# Shaping a nanobody against a valyl-tRNA synthetase arm domain

The target is the valyl-tRNA synthetase tRNA-binding arm domain-containing protein from Aphanomyces astaci.

Target sequence: MVYVVWMPLRATANTSERLDAELSRLMKRLAKAEKTKASLDAKVADPLYTTRVPVEIQAQDAERIQDAAVEIATLTDSTTTLCTLKVQLTTKST

Starting nanobody, numbered sequentially rather than by an antibody scheme: EVQLAESGGGLVEPGGSLRLSCAASGRIKSIFHYGWGRQAPGKQRELVATISRDGSTAYVDSVKGRFTISRDNAKNTVYLQMNSLKPEDTAVYYCNALYITADGDPDDSWGQGTQVTVSS

A model of the two together, with the target as the first chain:
């Protein structure tokens, strides 16, 4: 029975709760990515980093910083989209 | 935690303009989205405008083209420029921030509110 999945009135009633839950989930992922990048940024900012850290670890750290930056950008876009939808649904549910 | 302080409300005639300000303090680097909400008498508080960390904005239809949300990152301040004000815009306006707590949980914060009254 597909009707329950397609039911607009029930889906509309749950849509705001689903948006808040998804926003919360993405914000947690964003916080984790920010924390990871901040930790790596602090590590590489050490004045002794290039003299004390092996070159292969320096390359790994640079890759991790790049990956975290991409994830932060992606999650920022996703949470922006959810905030926009939340505002738009508030208007329509009036 | 994040603290928000609004200012700039007042009494204005229909068609007038006001600019609201919101100063943020505390864990400001953990803020990802700012917003403005309003609560008219007898109604629930509603978000009317948002601005994301990357500068993207969104508005409810009733204020599009009249209200502009903006931010000054150097001052940790968010603004709401309200033009062409209508009596229907009368409400307490609240600044909002969506941020991450020290425990890693999403949360939001609201300011104390500033009264906007649009009346002949």
């Amino acid at each position: 029975m597909v009707y329950v999945v397609w039911m607009p009135l029930r889906a509309t009633a749950n849509t705001s709760e689903r948006l808040d839950a998804e926003l919360s989930r993405l914000m947690k992922r964003l916080a984790k990515a920010e924390k990871t990048k901040a930790s790596l940024d602090a590590k590489v900012a050490d004045p002794l980093y290039t003299t004390r850290v092996p070159v292969e670890i320096q390359a790994q750290d640079a890759e991790r910083i790049q990956d975290a930056a991409v994830e932060i950008a992606t999650l920022t876009d996703s949470t922006t989209t959810l905030c926009t939808l939340k505002v738009q649904l508030t208007t329509k549910s009036t | 935690e994040v603290q928000l302080a609004e200012s700039g409300g007042g009494l204005v005639e229909p068609g007038g303009s006001l600019r609201l300000s919101c100063a943020a303090s505390g864990r400001i680097k953990s803020i990802f989205h700012y917003g403005w909400g309003r609560q008219a008498p007898g109604k629930q508080r509603e978000l009317v405008a948002t601005i994301s960390r990357d500068g993207s904005t969104a508005y409810v239809d009733s204020v599009k083209g009249r209200f502009t949300i903006s931010r000054d990152n150097a001052k940790n301040t968010v603004y709401l420029q309200m033009n062409s004000l209508k009596p229907e815009d009368t409400a307490v306006y609240y600044c909002n921030a969506l941020y991450i707590t020290a425990d890693g949980d999403p949360d939001d914060s609201w300011g104390q509110g500033t009264q906007v009254t649009v009346s002949s």

Every structure and binding outcome here comes from a computed prediction, not a measurement.

## Trial 1

What is the verdict on the binder changes F32→Y and P106→A? Beneficial, by prediction.

In CDR1, F32 rests against the target's M27, L30 and E34. Tyrosine keeps these contacts, reaches target A31 and hydrogen-bonds to E34, plausibly suiting a patch that is partly hydrophobic and partly acidic. In CDR3, A106 retains proline's contact with target S24 but loses M27 and K28. Neither change can take sole credit, and both enter the baseline, the best design so far.

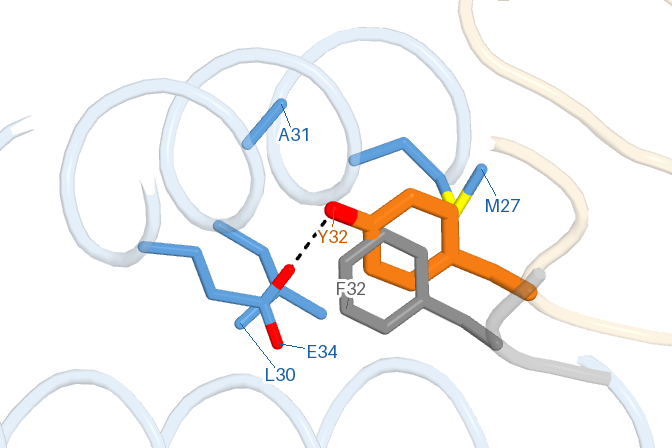
F32→Y beside target M27, L30, A31 and E34, with the old side chain gray, the new one orange and target residues blue. Dashes in these pictures mark polar contacts in a single prediction; the discussion ignores those that don't recur across predictions.

## Trial 2

Are Y32→S and T50→L a gain, a loss or a wash? A predicted loss.

Serine removes the ring that lies across target M27, L30, A31 and E34. In CDR2, leucine adds bulk where T50 meets target V87. The variant cannot be placed reliably on the target, so lost packing and crowding are only possible causes. The baseline stands.

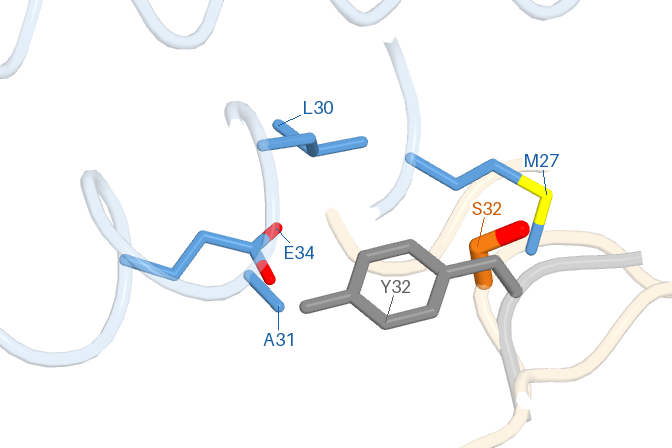
Y32→S beside target M27, L30, A31 and E34.

## Trial 3

Do H33→I, T50→M and I100→Q raise, lower or preserve binding? They lower predicted binding.

The baseline's H33, in CDR1, contacts target T79 and C83 and hydrogen-bonds to T79, which isoleucine's side chain cannot do. Methionine lengthens the residue facing target V87, while glutamine puts a polar amide where CDR3 meets target M27, K28 and A31. No dependable structure shows which matters, and all three are dropped.

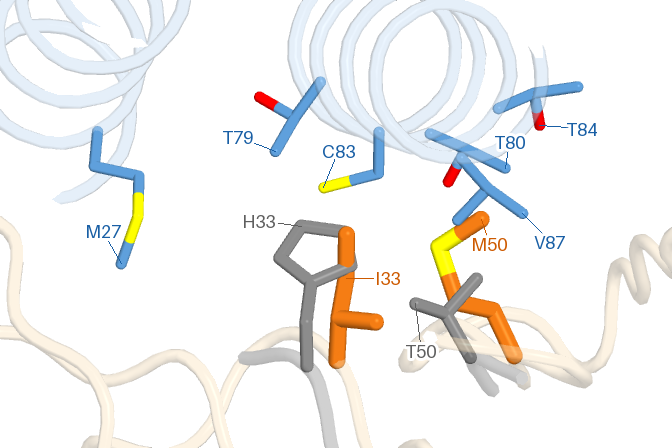
H33→I and T50→M with target M27, T79, T80, C83, T84 and V87.

## Trial 4

What is the verdict on D105→E? About neutral in the prediction.

Both acids form a salt bridge from CDR3 to target K28. The flexible lysine probably accommodates either length, leaving little for an extra methylene to add. The baseline keeps D105.

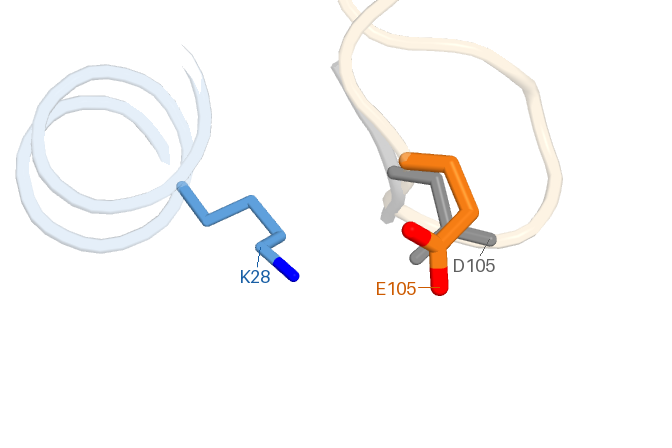
D105→E beside target K28.

## Trial 5

Gain, loss or wash for S52→Q and R53→K? A large predicted loss.

In the baseline's CDR2, S52 hydrogen-bonds to target T80 and R53 forms a salt bridge with target E34. Glutamine needs more room than serine, and lysine keeps arginine's charge without its broad hydrogen-bonding group. Either could disturb the fit, but the variant's placement is too uncertain to tell. Neither is kept.

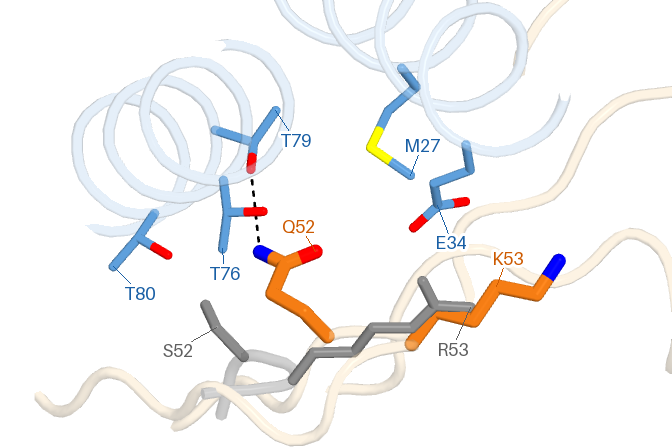
S52→Q and R53→K with target M27, E34, T76, T79 and T80.

## Trial 6

Is binding raised, lowered or preserved by D54→N and I100→Y? It is predicted to fall sharply.

Asparagine removes the charge from CDR2's D54, which only grazes target T76 and T80. Tyrosine puts a large ring where I100 fits against target M27, K28 and A31. Crowding there is plausible, although no trustworthy complex emerges to show it. The baseline is unchanged.

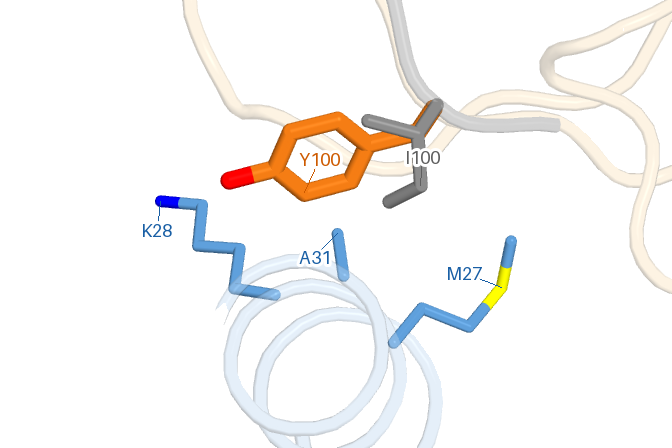
I100→Y beside target M27, K28 and A31.

## Trial 7

How do Y32→G and D105→G fare? The prediction is strongly detrimental.

The glycines remove both the ring that covers target M27, L30, A31 and E34 and the acid that pairs with target K28. They may also loosen their loops. With the binding geometry unresolved, these effects cannot be separated, and the pair is discarded.

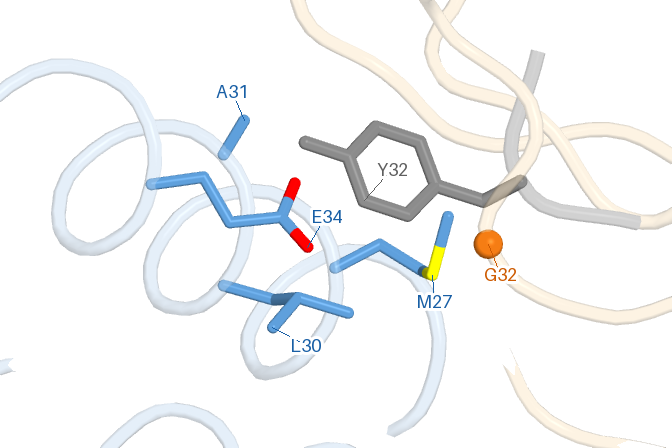
Y32→G beside target M27, L30, A31 and E34.

## Trial 8

Do T50→W and D54→Q amount to a gain, a loss or a wash? A loss in computed binding.

Glutamine neutralizes position 54 near target T76 and T80, while tryptophan replaces the compact threonine against target V87. Leucine, methionine and tryptophan at binder position 50 all appear in losing designs, hinting at limited room, but none is tested alone or gives a reliable structure. The baseline holds.

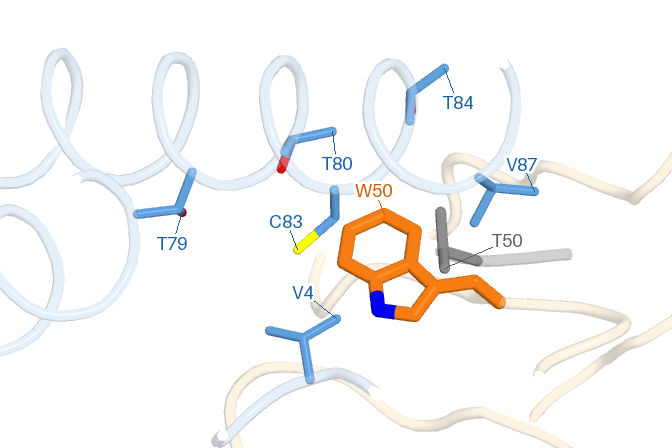
T50→W with target V4, T79, T80, C83, T84 and V87.

## Trial 9

Do S52→R, G104→A and D108→K raise, lower or preserve binding? They lower it greatly in the prediction.

Arginine replaces the small serine at target T80, and alanine adds a methyl where CDR3 brushes target K28. Also in CDR3, D108 forms a salt bridge with target K86, so reversing its charge could turn attraction into repulsion. This remains an inference because the variant has no well-defined placement. None is carried forward.

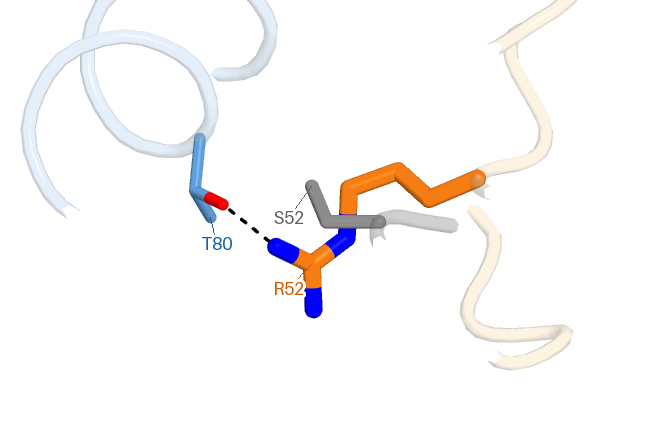
S52→R beside target T80.

## Trial 10

What is the verdict on D54→E and L98→M? Beneficial for modelled binding.

The longer E54 settles against target T76, which aspartate hardly reaches. In CDR3, methionine keeps leucine's hydrophobic contacts with target L23 and M27. Elsewhere, binder A58 gains contact with target V87, while binder H33 loses its hydrogen bond to target T79. Extra reach and flexibility may improve the fit, and both changes join the baseline.

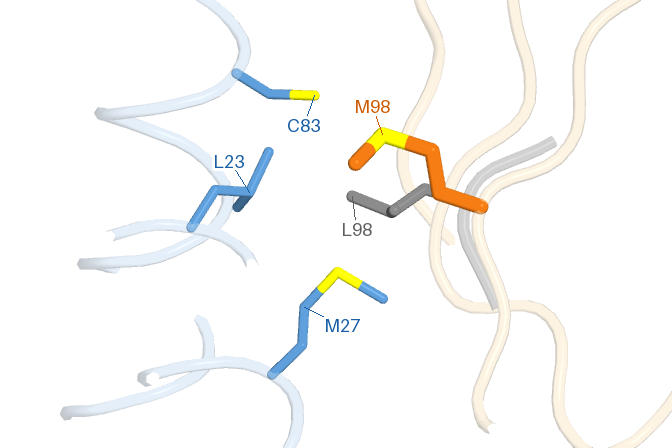
L98→M with target L23, M27 and C83.

## Trial 11

Is I100→V a gain, a loss or a wash? Roughly a wash, as predicted.

Valine still meets target M27 and A31 but no longer reaches K28. Binder A58 also loses target V87, and binder M98 loses target L23. The smaller branched side chain apparently supplies the packing that matters here. The baseline retains I100.

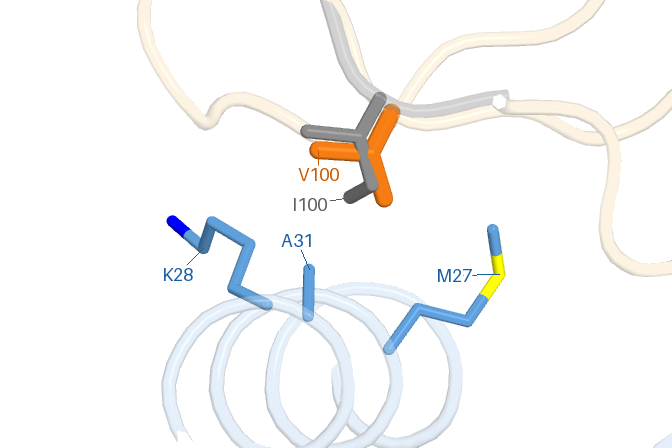
I100→V beside target M27, K28 and A31.

## Trial 12

Does binding rise, fall or hold with T50→N, E54→S and G104→T? It is expected to fall steeply.

Asparagine offers target V87 a more polar partner, serine may be too short to reach target T76, and threonine could strain the loop near target K28. The modelled complex is too uncertain to confirm any of this, and all three are set aside.

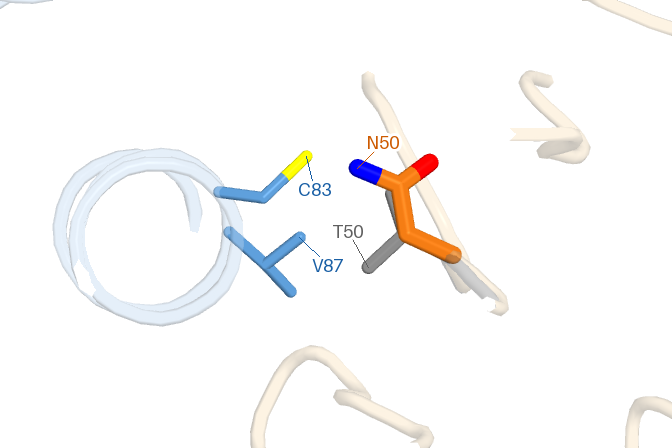
T50→N, with the variant overlaid on the earlier design's pose, beside target C83 and V87.

## Trial 13

How do Y34→L, I100→V and D107→R fare? Together they are predicted to be beneficial.

Binder position 34, in CDR1, has no consistent target contact before or after. V100 again keeps target M27 and A31, and CDR3's R107 just brushes M27, whereas aspartate has no steady partner. New contacts appear elsewhere: binder Y32 hydrogen-bonds to the backbone of target A31, and binder M98 and A106 reach target K86 and K28, respectively. The changed residues' own contacts do not explain the gain, so the loops may be settling differently. All three enter the baseline.

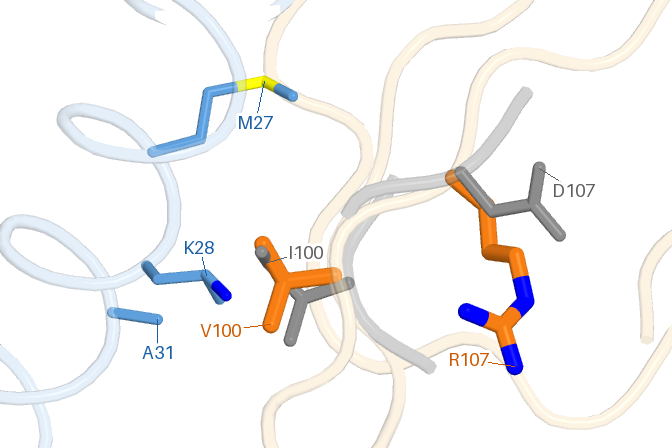
I100→V and D107→R with target M27, K28 and A31.

## Trial 14

Gain, loss or wash for H33→F? A predicted gain.

In this baseline, H33 lies against only target C83 and no longer bonds to T79. Phenylalanine covers target T79, T80 and C83. Binder T50 also gains target C83, while binder M98 loses target K86. This single change earns the credit, probably because a nonpolar ring suits the cysteine and the threonine methyl groups. F33 joins the baseline.

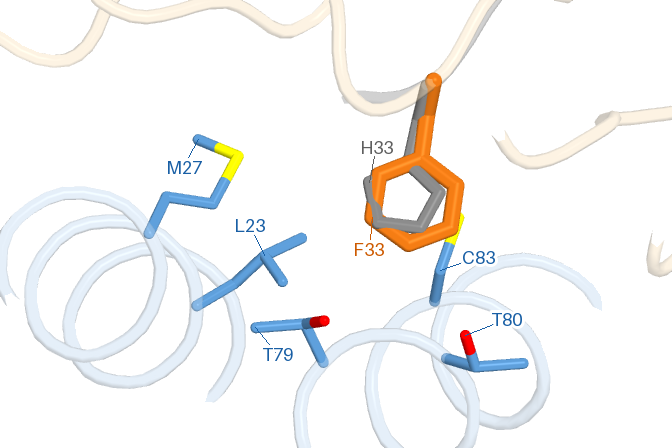
H33→F with target L23, M27, T79, T80 and C83.

## Trial 15

Do V100→L and R107→P raise, lower or preserve binding? They lower predicted binding substantially.

Leucine keeps target M27 but trades A31 for K28, and proline gives up arginine's light touch on M27. Binder Y32 loses its packing against target A31 and E34, along with its hydrogen bond to the A31 backbone. Leucine's shape or proline's rigidity may be unsettling CDR1 from the neighboring loop. Neither stays.

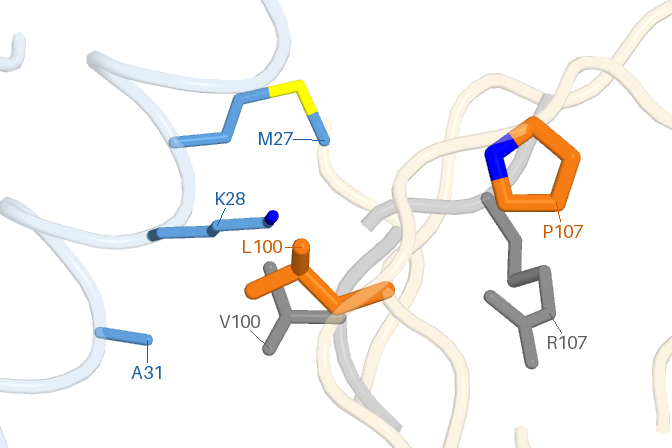
V100→L and R107→P with target M27, K28 and A31.

## Trial 16

What is the verdict on S52→M and Y99→F? Strongly detrimental, by prediction.

S52 now only skims target T80, whereas methionine presses against T80 and C83. In CDR3, either ring at position 99 scarcely meets target M27. Binder E54 trades its contact with target T76 for a hydrogen bond to T80, and binder M98 and A106 gain packing. However, binder F33 loses target T80, and binder Y32 loses its bond to target A31. Methionine may be displacing more useful contacts, though it is not tested alone. The baseline stands.

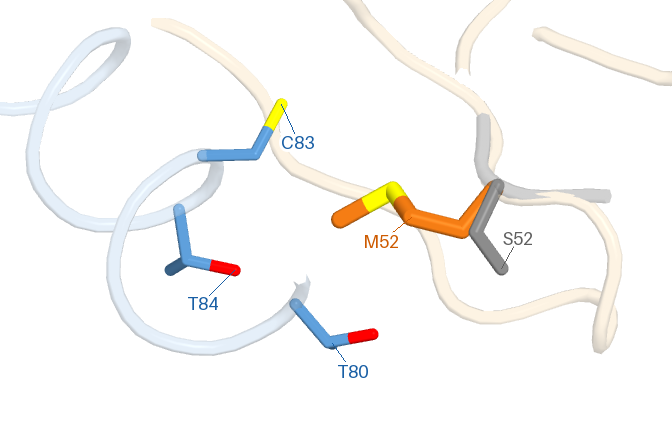
S52→M beside target T80, C83 and T84.

## Trial 17

Are F33→Y and V100→I a gain, a loss or a wash? A large loss in computed binding.

Tyrosine keeps the contacts with target T79, T80 and C83 and adds hydrogen bonds to the side chains and backbones of both threonines. Isoleucine, like valine, meets target M27 and A31, while binder E54 loses target T76. These contacts do not readily explain such a drop. Since isoleucine and valine perform alike in trial 11, the cost of burying the new hydroxyl is a suspect, but that comparison uses an earlier baseline. Both changes are dropped.

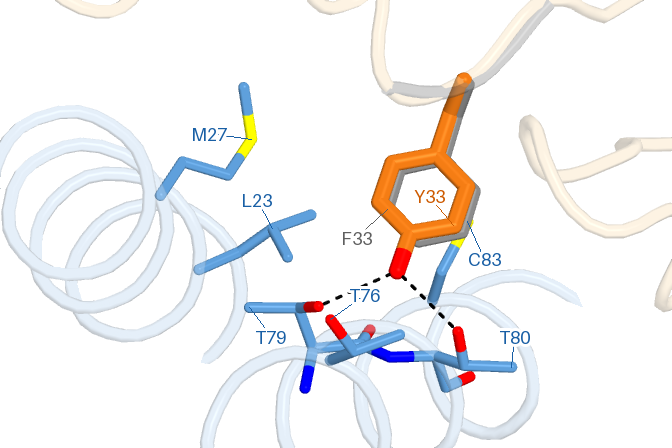
F33→Y with target L23, M27, T76, T79, T80 and C83.

## The resulting design

The best design comes from trial 14 and is predicted to bind far better than the start, with a confidently modelled interface. It carries F32→Y, H33→F, Y34→L, D54→E, L98→M, I100→V, P106→A and D107→R.

Final sequence: EVQLAESGGGLVEPGGSLRLSCAASGRIKSIYFLGWGRQAPGKQRELVATISREGSTAYVDSVKGRFTISRDNAKNTVYLQMNSLKPEDTAVYYCNAMYVTADGDARDSWGQGTQVTVSS

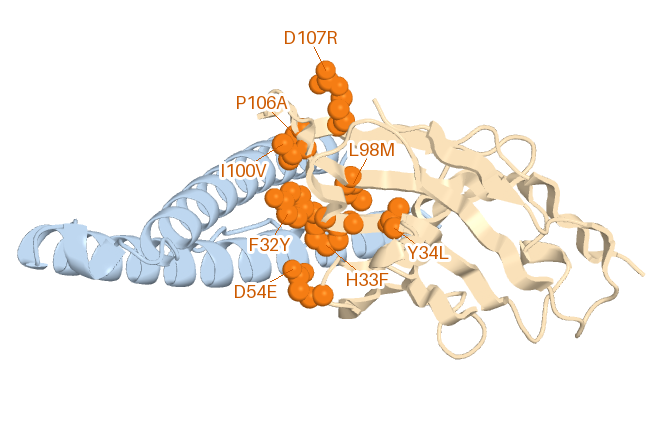
The whole final complex, with the target pale blue, the binder pale orange and side chains that differ from the start as orange spheres.

## What this target wants

The predictions favor two aromatic residues in CDR1 against the target's helices. Binder Y32 covers target M27, L30, A31 and E34 and hydrogen-bonds to the last two. Binder F33, the only improvement isolated by a single change, sets a nonpolar ring against target T79, T80 and C83.

Around these rings, the favored designs use modestly sized side chains for packing: flexible M98 against target M27 and C83, valine or isoleucine at 100 against target M27 and A31, and compact T50 against target C83 and V87. They keep serine at 52 and let E54 reach target T76. Binder R53 and D108 supply complementary charges for target E34 and K86, while framework residues E46, L47 and D61 extend the interface along target K86, V87, T90 and T91.

The predictions disfavor designs that strip the ring from binder position 32, add a hydroxyl to F33, enlarge 50 or 52, reverse the charge at 108, or put leucine, glutamine or tyrosine at 100. These warnings all come from combined changes, so each is tentative. Extra contacts alone do not ensure better predicted binding, and preserving the fit of the two rings appears to be the safer guide.